Interviewer: What is the target?

Designer: A thioredoxin from an Alphaproteobacteria bacterium. The site covers its Trp-Cys-Ser-Pro motif and neighboring loops and helices.

Interviewer: Here is the target sequence: MKVINDGEFAAEIQNSDVPVLVDFFAEWCSPCRQLTPVLEEVSNELGGKLKVVKMNIDDSPETPTNFGVRGIPTLIMFKNGEAVATHTGAMTKSKLTAWLNEQLD

And the starting nanobody, numbered sequentially rather than by an antibody scheme: QVQLVESGGGLVQAGGSLRLSCAASGFTFEVWRMEWYRQAPGKEREGLAGTDNDGHGTRYADSVKGRFTISRDNAKNTVYLQMNSLKPEDTAVYYCNVYVPASPFLYLIYWGQGTQVTVSA

Here is the predicted structure of the unmutated complex.
């Protein structure tokens, strides 16, 4: 999964022809590290219906502040350049899949 | 109630030094991480230095390595940023934050209000 920074964020959200899921994380964050392989599995199963990117909040603190991120990991889904759903905290594969299917329908 | 208060900012000549403090309250020293950030006018916020609750996970951004030192006094719940060899480009509002585990699945983020540092030529 691609890691983007504050400077790349607007383009990544606006230039996507599918919804964009942003995973806000930090390298030292154990639940963030646990979420990454789960997110990769579910992203692969969705087969291009969803673009998934990550943002390291230590390197790129502006975007999470602007979107009111108060904890990590946090997932925010963007459709047509707009934030449409937020989930705070790591999830199991089954919960992540259910949550994503709710947003993609 | 988690609270963070930065202090120690001010006006200093280039080449000078300042020591910033970040006093924390409302949590215990179980597991937490504190970091220093800065934001200059018209620029993006930049991460500078961070340390774990026991001091072993210390890191520095390349822009400040060798000039800035993070330290902590756990008895006072205070983290310091010693800034040496200051340059005009170090002029910014300096913030601290803390990351506190709320569960095995989540860290919460708390920010201080910031303290202004101005470095004159």
């Amino acid at each position: 999964m691609k890691v983007i920074n504050d400077g790349e964020f607007a383009a990544e959200i606006q230039n996507s022809d599918v919804p964009v899921l942003v995973d806000f994380f930090a390298e030292w964050c154990s639940p963030c590290r646990q979420l990454t392989p789960v997110l990769e599995e579910v992203s692969n199963e969705l087969g291009g219906k969803l673009k998934v990117v990550k943002m390291n909040i230590d390197d790129s603190p502006e975007t999470p502040t602007n979107f009111g991120v108060r904890g990590i990991p946090t997932l925010i889904m963007f459709k047509n350049g707009e934030a449409v759903a937020t989930h705070t905290g790591a999830m199991t594969k089954s919960k992540l899949t259910a949550w994503l299917n709710e947003q993609l329908d | 109630q988690v609270q963070l208060v930065e202090s120690g900012g001010g006006l200093v000549q280039a080449g000078g030094s300042l020591r910033l403090s970040c006093a924390a309250s409302g949590f215990t020293f179980e597991v937490w991480r504190m970091e220093w950030y800065r934001q200059a006018p018209g620029k993006e916020r930049e991460g500078l230095a961070g340390t774990d609750n026991d001091g072993h996970g210390t890191r520095y951004a390349d822009s400040v390595k060798g000039r800035f030192t993070i330290s902590r006094d756990n008895a006072k719940n205070t983290v310091y940023l010693q800034m040496n060899s200051l340059k005009p480009e170090d002029t910014a509002v300096y913030y601290c934050n803390v990351y506190v585990p709320a569960s095995p699945f989540l860290y919460l983020i708390y920010w201080g209000q910031g303290t202004q540092v101005t470095v004159s030529a």

What are the answers based on?

Designer: Every structure and binding outcome here is computed, not measured.

Interviewer: Start with Y99G+F105L+I109V, in the binder's CDR3 loop. Tyr99 packs against target Trp28, Ile57 and Ile72, Phe105 against Ala90, and Ile109 against Arg70 and Gly71. Should I prioritize this design?

Designer: No, predicted binding falls. Leu105 keeps the Ala90 contact, but Gly99 only grazes Trp28, and Val109 retains just a backbone hydrogen bond to Arg70. Lost nonpolar packing is the likely cost.

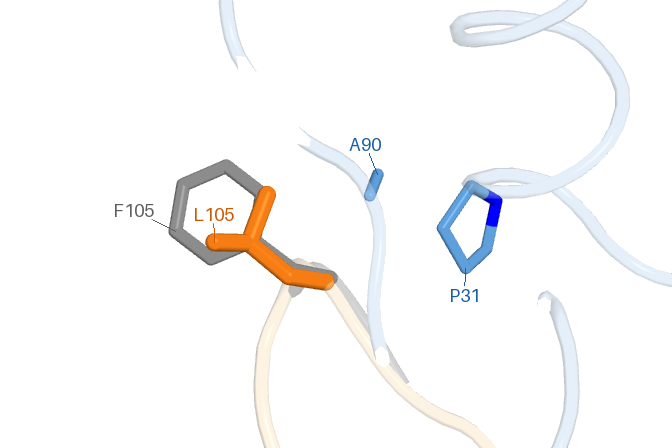
F105L beside target Pro31 and Ala90, with the old side chain gray, the new one orange and target residues blue. Throughout, dashed lines are the polar contacts of just the one model drawn; the text counts only contacts that most of the models share.

Interviewer: Take L106F+Y107D+L108N. Leu106 meets target Gly71, Thr88 and Gly89, Tyr107 meets Trp28, Pro31 and Ile72, and Leu108 brushes Arg70 and Gly71. Would you expect a looser hold?

Designer: Yes, far looser in the prediction, with no reliable pose. Burying a charged aspartate against nonpolar residues may be costly.

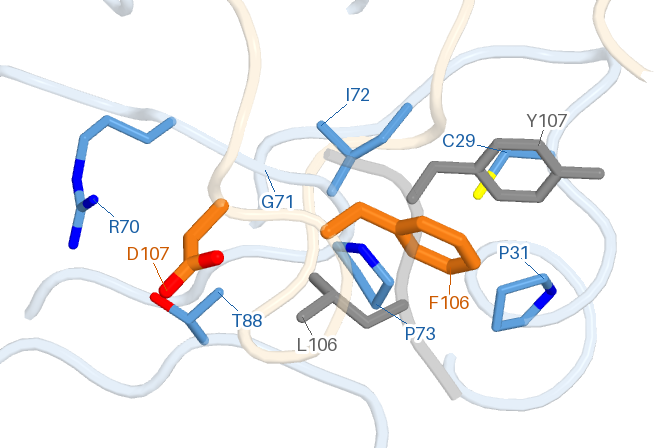
L106F+Y107D overlaid on the earlier pose, near target Pro31, Ile72 and Thr88.

Interviewer: How would Y99I+I109Y change the interaction? Tyr99 sits against target Trp28, Ile57 and Ile72, and Ile109 against Arg70 and Gly71.

Designer: It is predicted to strengthen it, making this the best design so far. Ile99 keeps Trp28 and Ile72, while Tyr109 adds Val69, plausibly because its ring covers more surface. Binder Trp32, Arg33 and Glu44 gain packing against target Trp28, Asp58 and Asn66, respectively. Both changes carry forward.

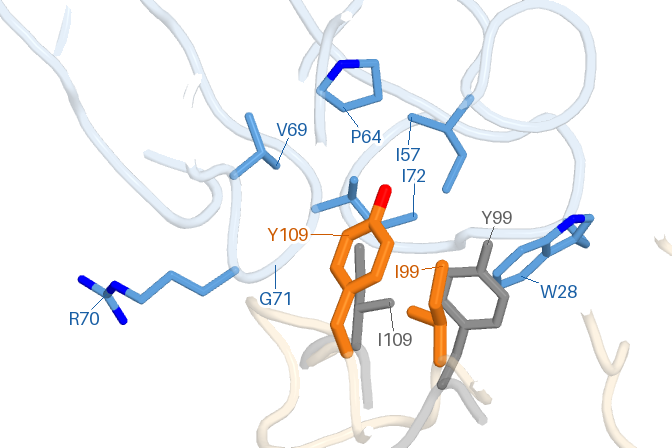
Y99I+I109Y among target Trp28, Val69, Arg70 and Ile72.

Interviewer: On that design, should I prioritize L106M+Y107V? Leu106 touches target Gly71, Thr88 and Gly89. Tyr107 touches Trp28, Cys29 and Pro31, and hydrogen-bonds to the backbones of Ser30 and Ile72.

Designer: No, computed binding falls sharply. Met106 keeps only Gly89, and Val107 loses Cys29 and Ser30, suggesting a poorer fit. Binder Arg33 also loses its salt bridge to target Asp58.

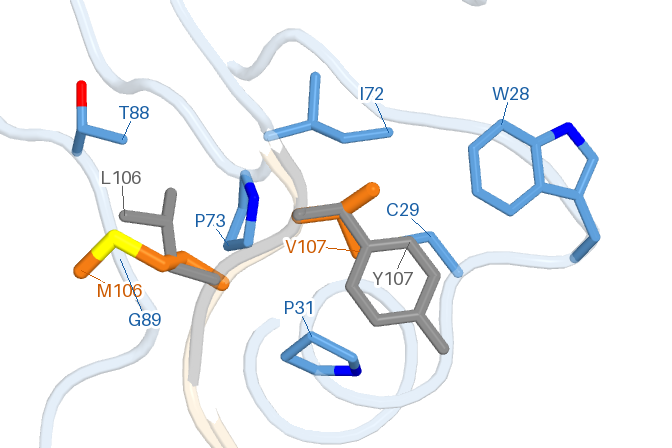
L106M+Y107V near target Trp28, Pro31 and Gly89.

Interviewer: Would F105L+Y107F+L108E loosen the hold? Phe105 rests on target Ala90, Tyr107 spans Trp28 to Pro31, and Leu108 grazes Arg70 and Gly71.

Designer: Yes, the modelled hold is much looser. All three new residues barely reach the target, and the backbone bonds to Ala90 and Ile72 vanish. The loop seems to have shifted, though no single change can be blamed.

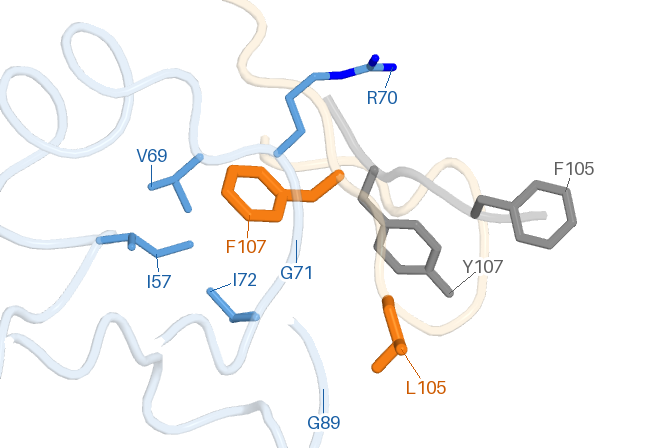
F105L+Y107F near target Arg70, Ile72 and Gly89, with the old binder overlaid on the new pose.

Interviewer: How would Y107F+Y109Q affect the interaction? Tyr107 bonds to target Ser30, and Tyr109 covers Val69, Arg70 and Gly71.

Designer: It would weaken it greatly, by prediction. Phe107 keeps the packing but lacks the hydroxyl for Ser30, and Gln109 touches only Arg70. Those losses probably outweigh a new salt bridge from binder Arg59 to target Asp58.

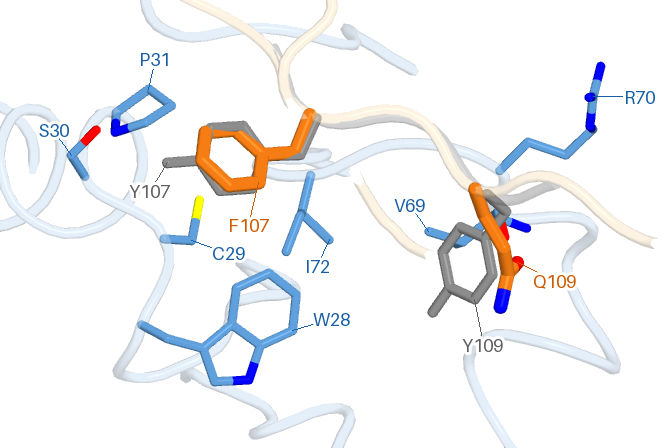
Y107F+Y109Q near target Trp28, Ser30, Val69 and Arg70.

Interviewer: Is I99H+F105S+Y109L worth prioritizing? Ile99 contacts target Trp28 and Ile72, Phe105 contacts Ala90, and Tyr109 lies along Val69 to Gly71.

Designer: No, expected binding drops steeply. His99 and Ser105 keep their partners, but Leu109 loses Val69 and Gly71, and binder Arg33 lets go of target Asp58. More polar side chains may also suit these nonpolar spots less well.

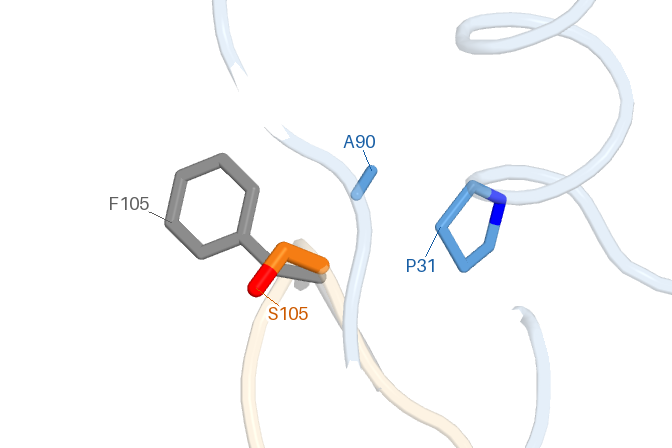
F105S beside target Pro31 and Ala90.

Interviewer: Would you expect I99F+F105W+Y107W to loosen the hold? Ile99 and Tyr107 both touch target Trp28 and Ile72, while Phe105 meets Ala90.

Designer: Yes, greatly, and no dependable pose is predicted. Three larger side chains together may crowd the interface.

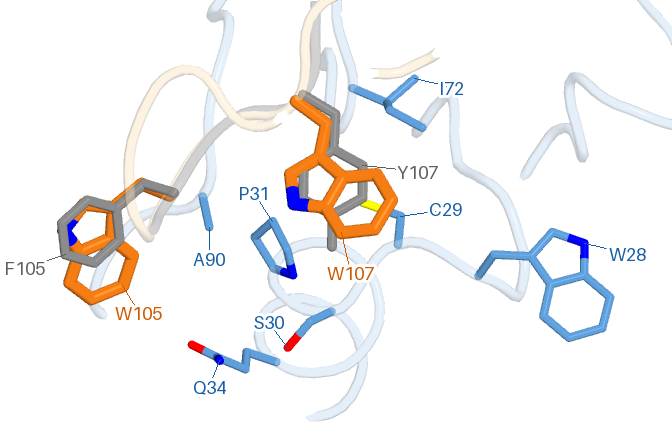
F105W+Y107W near target Trp28, Pro31 and Ala90.

Interviewer: What would F105L+Y107K+L108I do? Phe105 touches target Ala90, Tyr107 lies over Trp28 to Pro31, and Leu108 skims Arg70 and Gly71.

Designer: It would weaken predicted binding severely, leaving the pose uncertain. Lysine may be a poor substitute for a ring on that largely nonpolar patch.

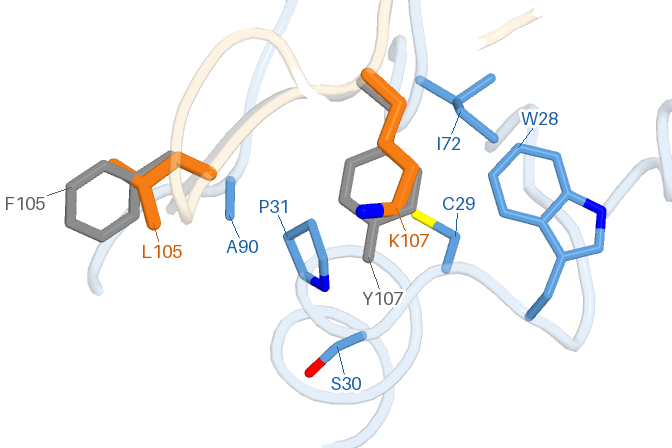
F105L+Y107K near target Trp28, Pro31 and Ala90.

Interviewer: Should I prioritize Y107M+Y109F? Tyr107 packs around target Pro31 and bonds to Ser30, while Tyr109 covers Val69 to Gly71.

Designer: No, modelled binding falls. Met107 preserves the packing, and Phe109 even adds Ile57 and Ile72. But the Ser30 bond and the binder's salt bridge to Asp58 disappear, which may matter more.

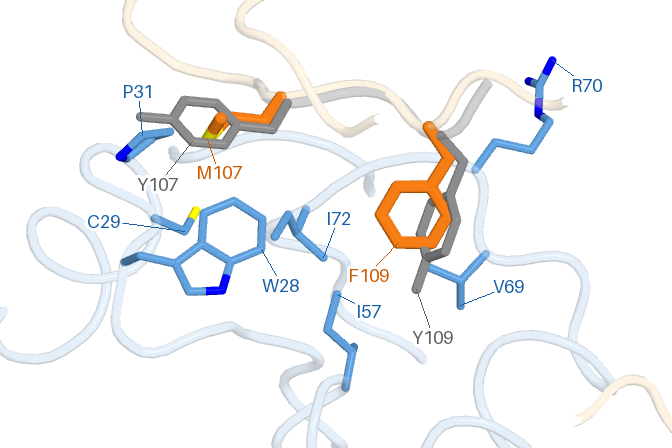
Y107M+Y109F near target Trp28, Pro31, Ile57 and Val69.

Interviewer: Would I99F+F105G loosen the hold? Ile99 meets target Trp28 and Ile72, and Phe105 meets Ala90.

Designer: Yes, the predicted loss is large, with no trustworthy pose. Glycine could make the loop too flexible, or phenylalanine could fit badly, but there are no contacts to judge from.

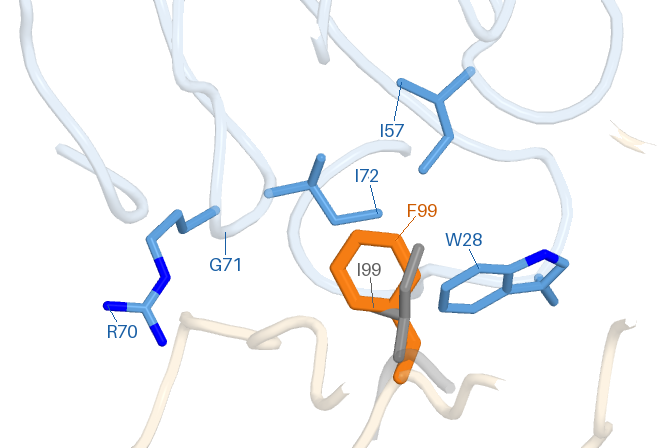
I99F beside target Trp28, Ile57 and Ile72.

Interviewer: How would E46M+L106M+Y109W alter the interaction? Framework Glu46 lies near the target's like-charged Glu62, Leu106 touches Gly71, Thr88 and Gly89, and Tyr109 covers Val69 to Gly71.

Designer: It is expected to weaken it. Met46 removes the repulsion and Trp109 adds Ile57 and Ile72, but Met106 loses Gly71. Binder Trp32, Arg33 and Glu44 lose their packing too, so local gains may come at the expense of the overall fit.

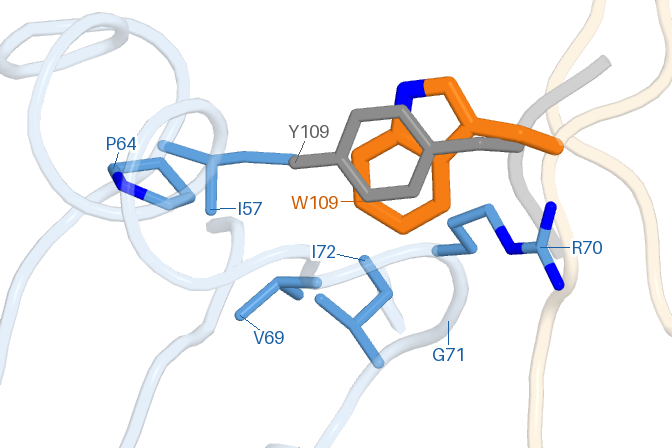
Y109W among target Ile57, Val69, Arg70 and Ile72.

Interviewer: Should I prioritize I99V+F105L+Y107P? Ile99 touches target Trp28 and Ile72, Phe105 touches Ala90, and Tyr107 pairs with the backbone of Ile72.

Designer: No, computed binding plunges, and no convincing pose emerges. Proline has no backbone NH to donate, which could disrupt that pairing.

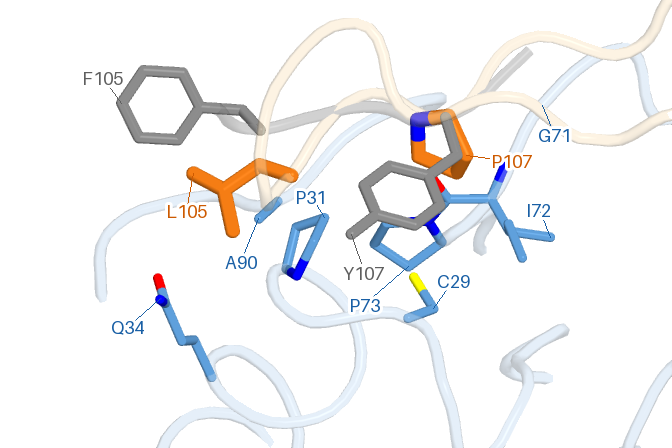
F105L+Y107P overlaid on the earlier pose, near target Pro31, Ile72 and Ala90.

Interviewer: Would P104V+Y107A+Y109G loosen the hold? Pro104 grazes target Pro31, while the tyrosines cover the Trp28 and Arg70 stretches.

Designer: Yes, it is predicted to be far looser, without a reliable pose. Removing both rings probably strips away much of the packing.

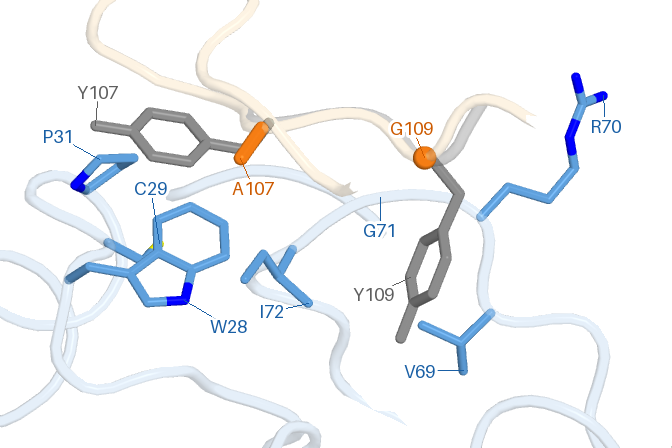
Y107A+Y109G near target Trp28, Pro31 and Arg70.

Interviewer: How would I99Y+Y109L change things? Ile99 contacts target Trp28 and Ile72, and Tyr109 contacts Val69 to Gly71.

Designer: It would weaken the modelled interaction. Tyr99 adds Ile57 and Gly71, but Leu109 keeps only Arg70, and binder Tyr107 loses its bond to Ser30. A ring seems more useful at 109 than at 99.

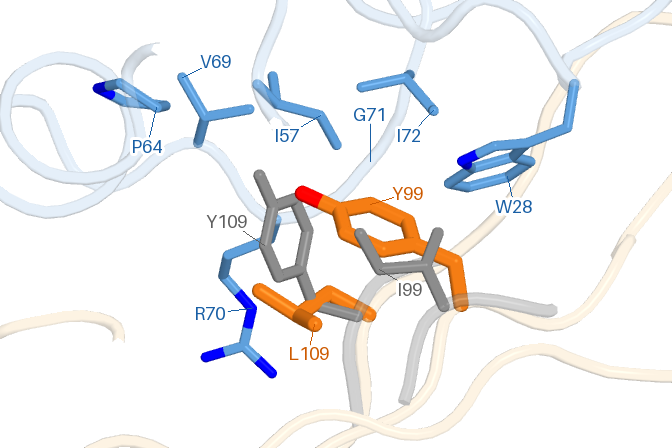
I99Y+Y109L near target Trp28, Ile57, Val69 and Arg70.

Interviewer: Should I prioritize D52N+I99V+L106I? Asp52, in CDR2, has no steady contact. Ile99 touches target Trp28 and Ile72, and Leu106 touches Gly71, Thr88 and Gly89.

Designer: Yes, predicted binding rises, and this becomes the best design so far. Asn52 makes no steady contact either, Val99 keeps both partners, and Ile106 loses Gly89. The contacts don't explain the gain, and none of the changes can be credited alone.

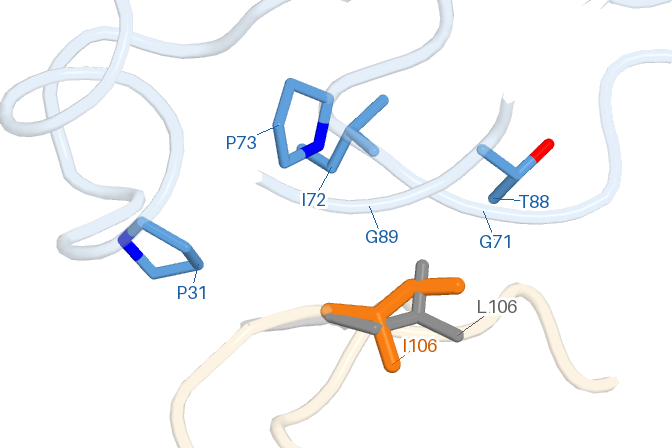
L106I near target Gly71, Thr88 and Gly89.

Interviewer: Which design is best overall?

Designer: That one, carrying D52N+Y99V+L106I+I109Y relative to the start. It is predicted to bind far better than the starting nanobody, with a confidently modelled interface.

Its sequence is: QVQLVESGGGLVQAGGSLRLSCAASGFTFEVWRMEWYRQAPGKEREGLAGTNNDGHGTRYADSVKGRFTISRDNAKNTVYLQMNSLKPEDTAVYYCNVVVPASPFIYLYYWGQGTQVTVSA

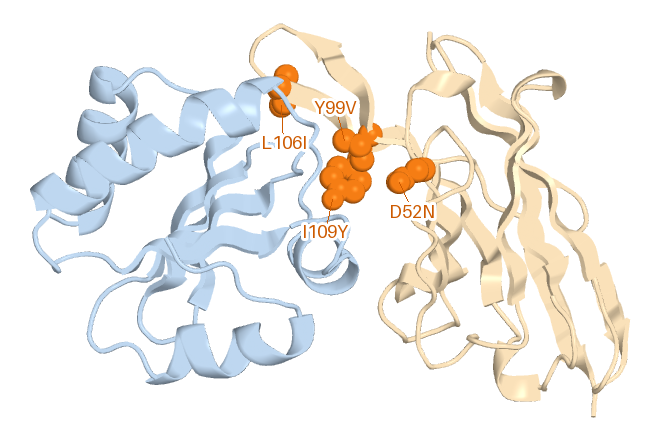
The final complex, target pale blue and binder pale orange, with side chains that differ from the start as orange spheres.

Interviewer: So what does this target want from a binder?

Designer: The predictions favor a CDR3 whose residues 105, 107 and 109 form backbone hydrogen bonds with target Ala90, Ile72 and Arg70. They favor tyrosine at 107, packing on Trp28, Cys29 and Pro31 and bonding to Ser30, and tyrosine at 109, covering Val69 to Gly71. Compact, branched nonpolar side chains suit 99, against Trp28 and Ile72, and 106, against Gly71 and Thr88.

Outside that loop, they favor keeping binder Trp32 on target Trp28 and binder Arg33 paired with target Asp58, with the framework resting on Pro61, Glu62, Thr65 and Asn66.

They argue against replacing binder Tyr107 or Phe105, or dropping the ring at 109. Every such design fared worse in the predictions, though each carried other changes too.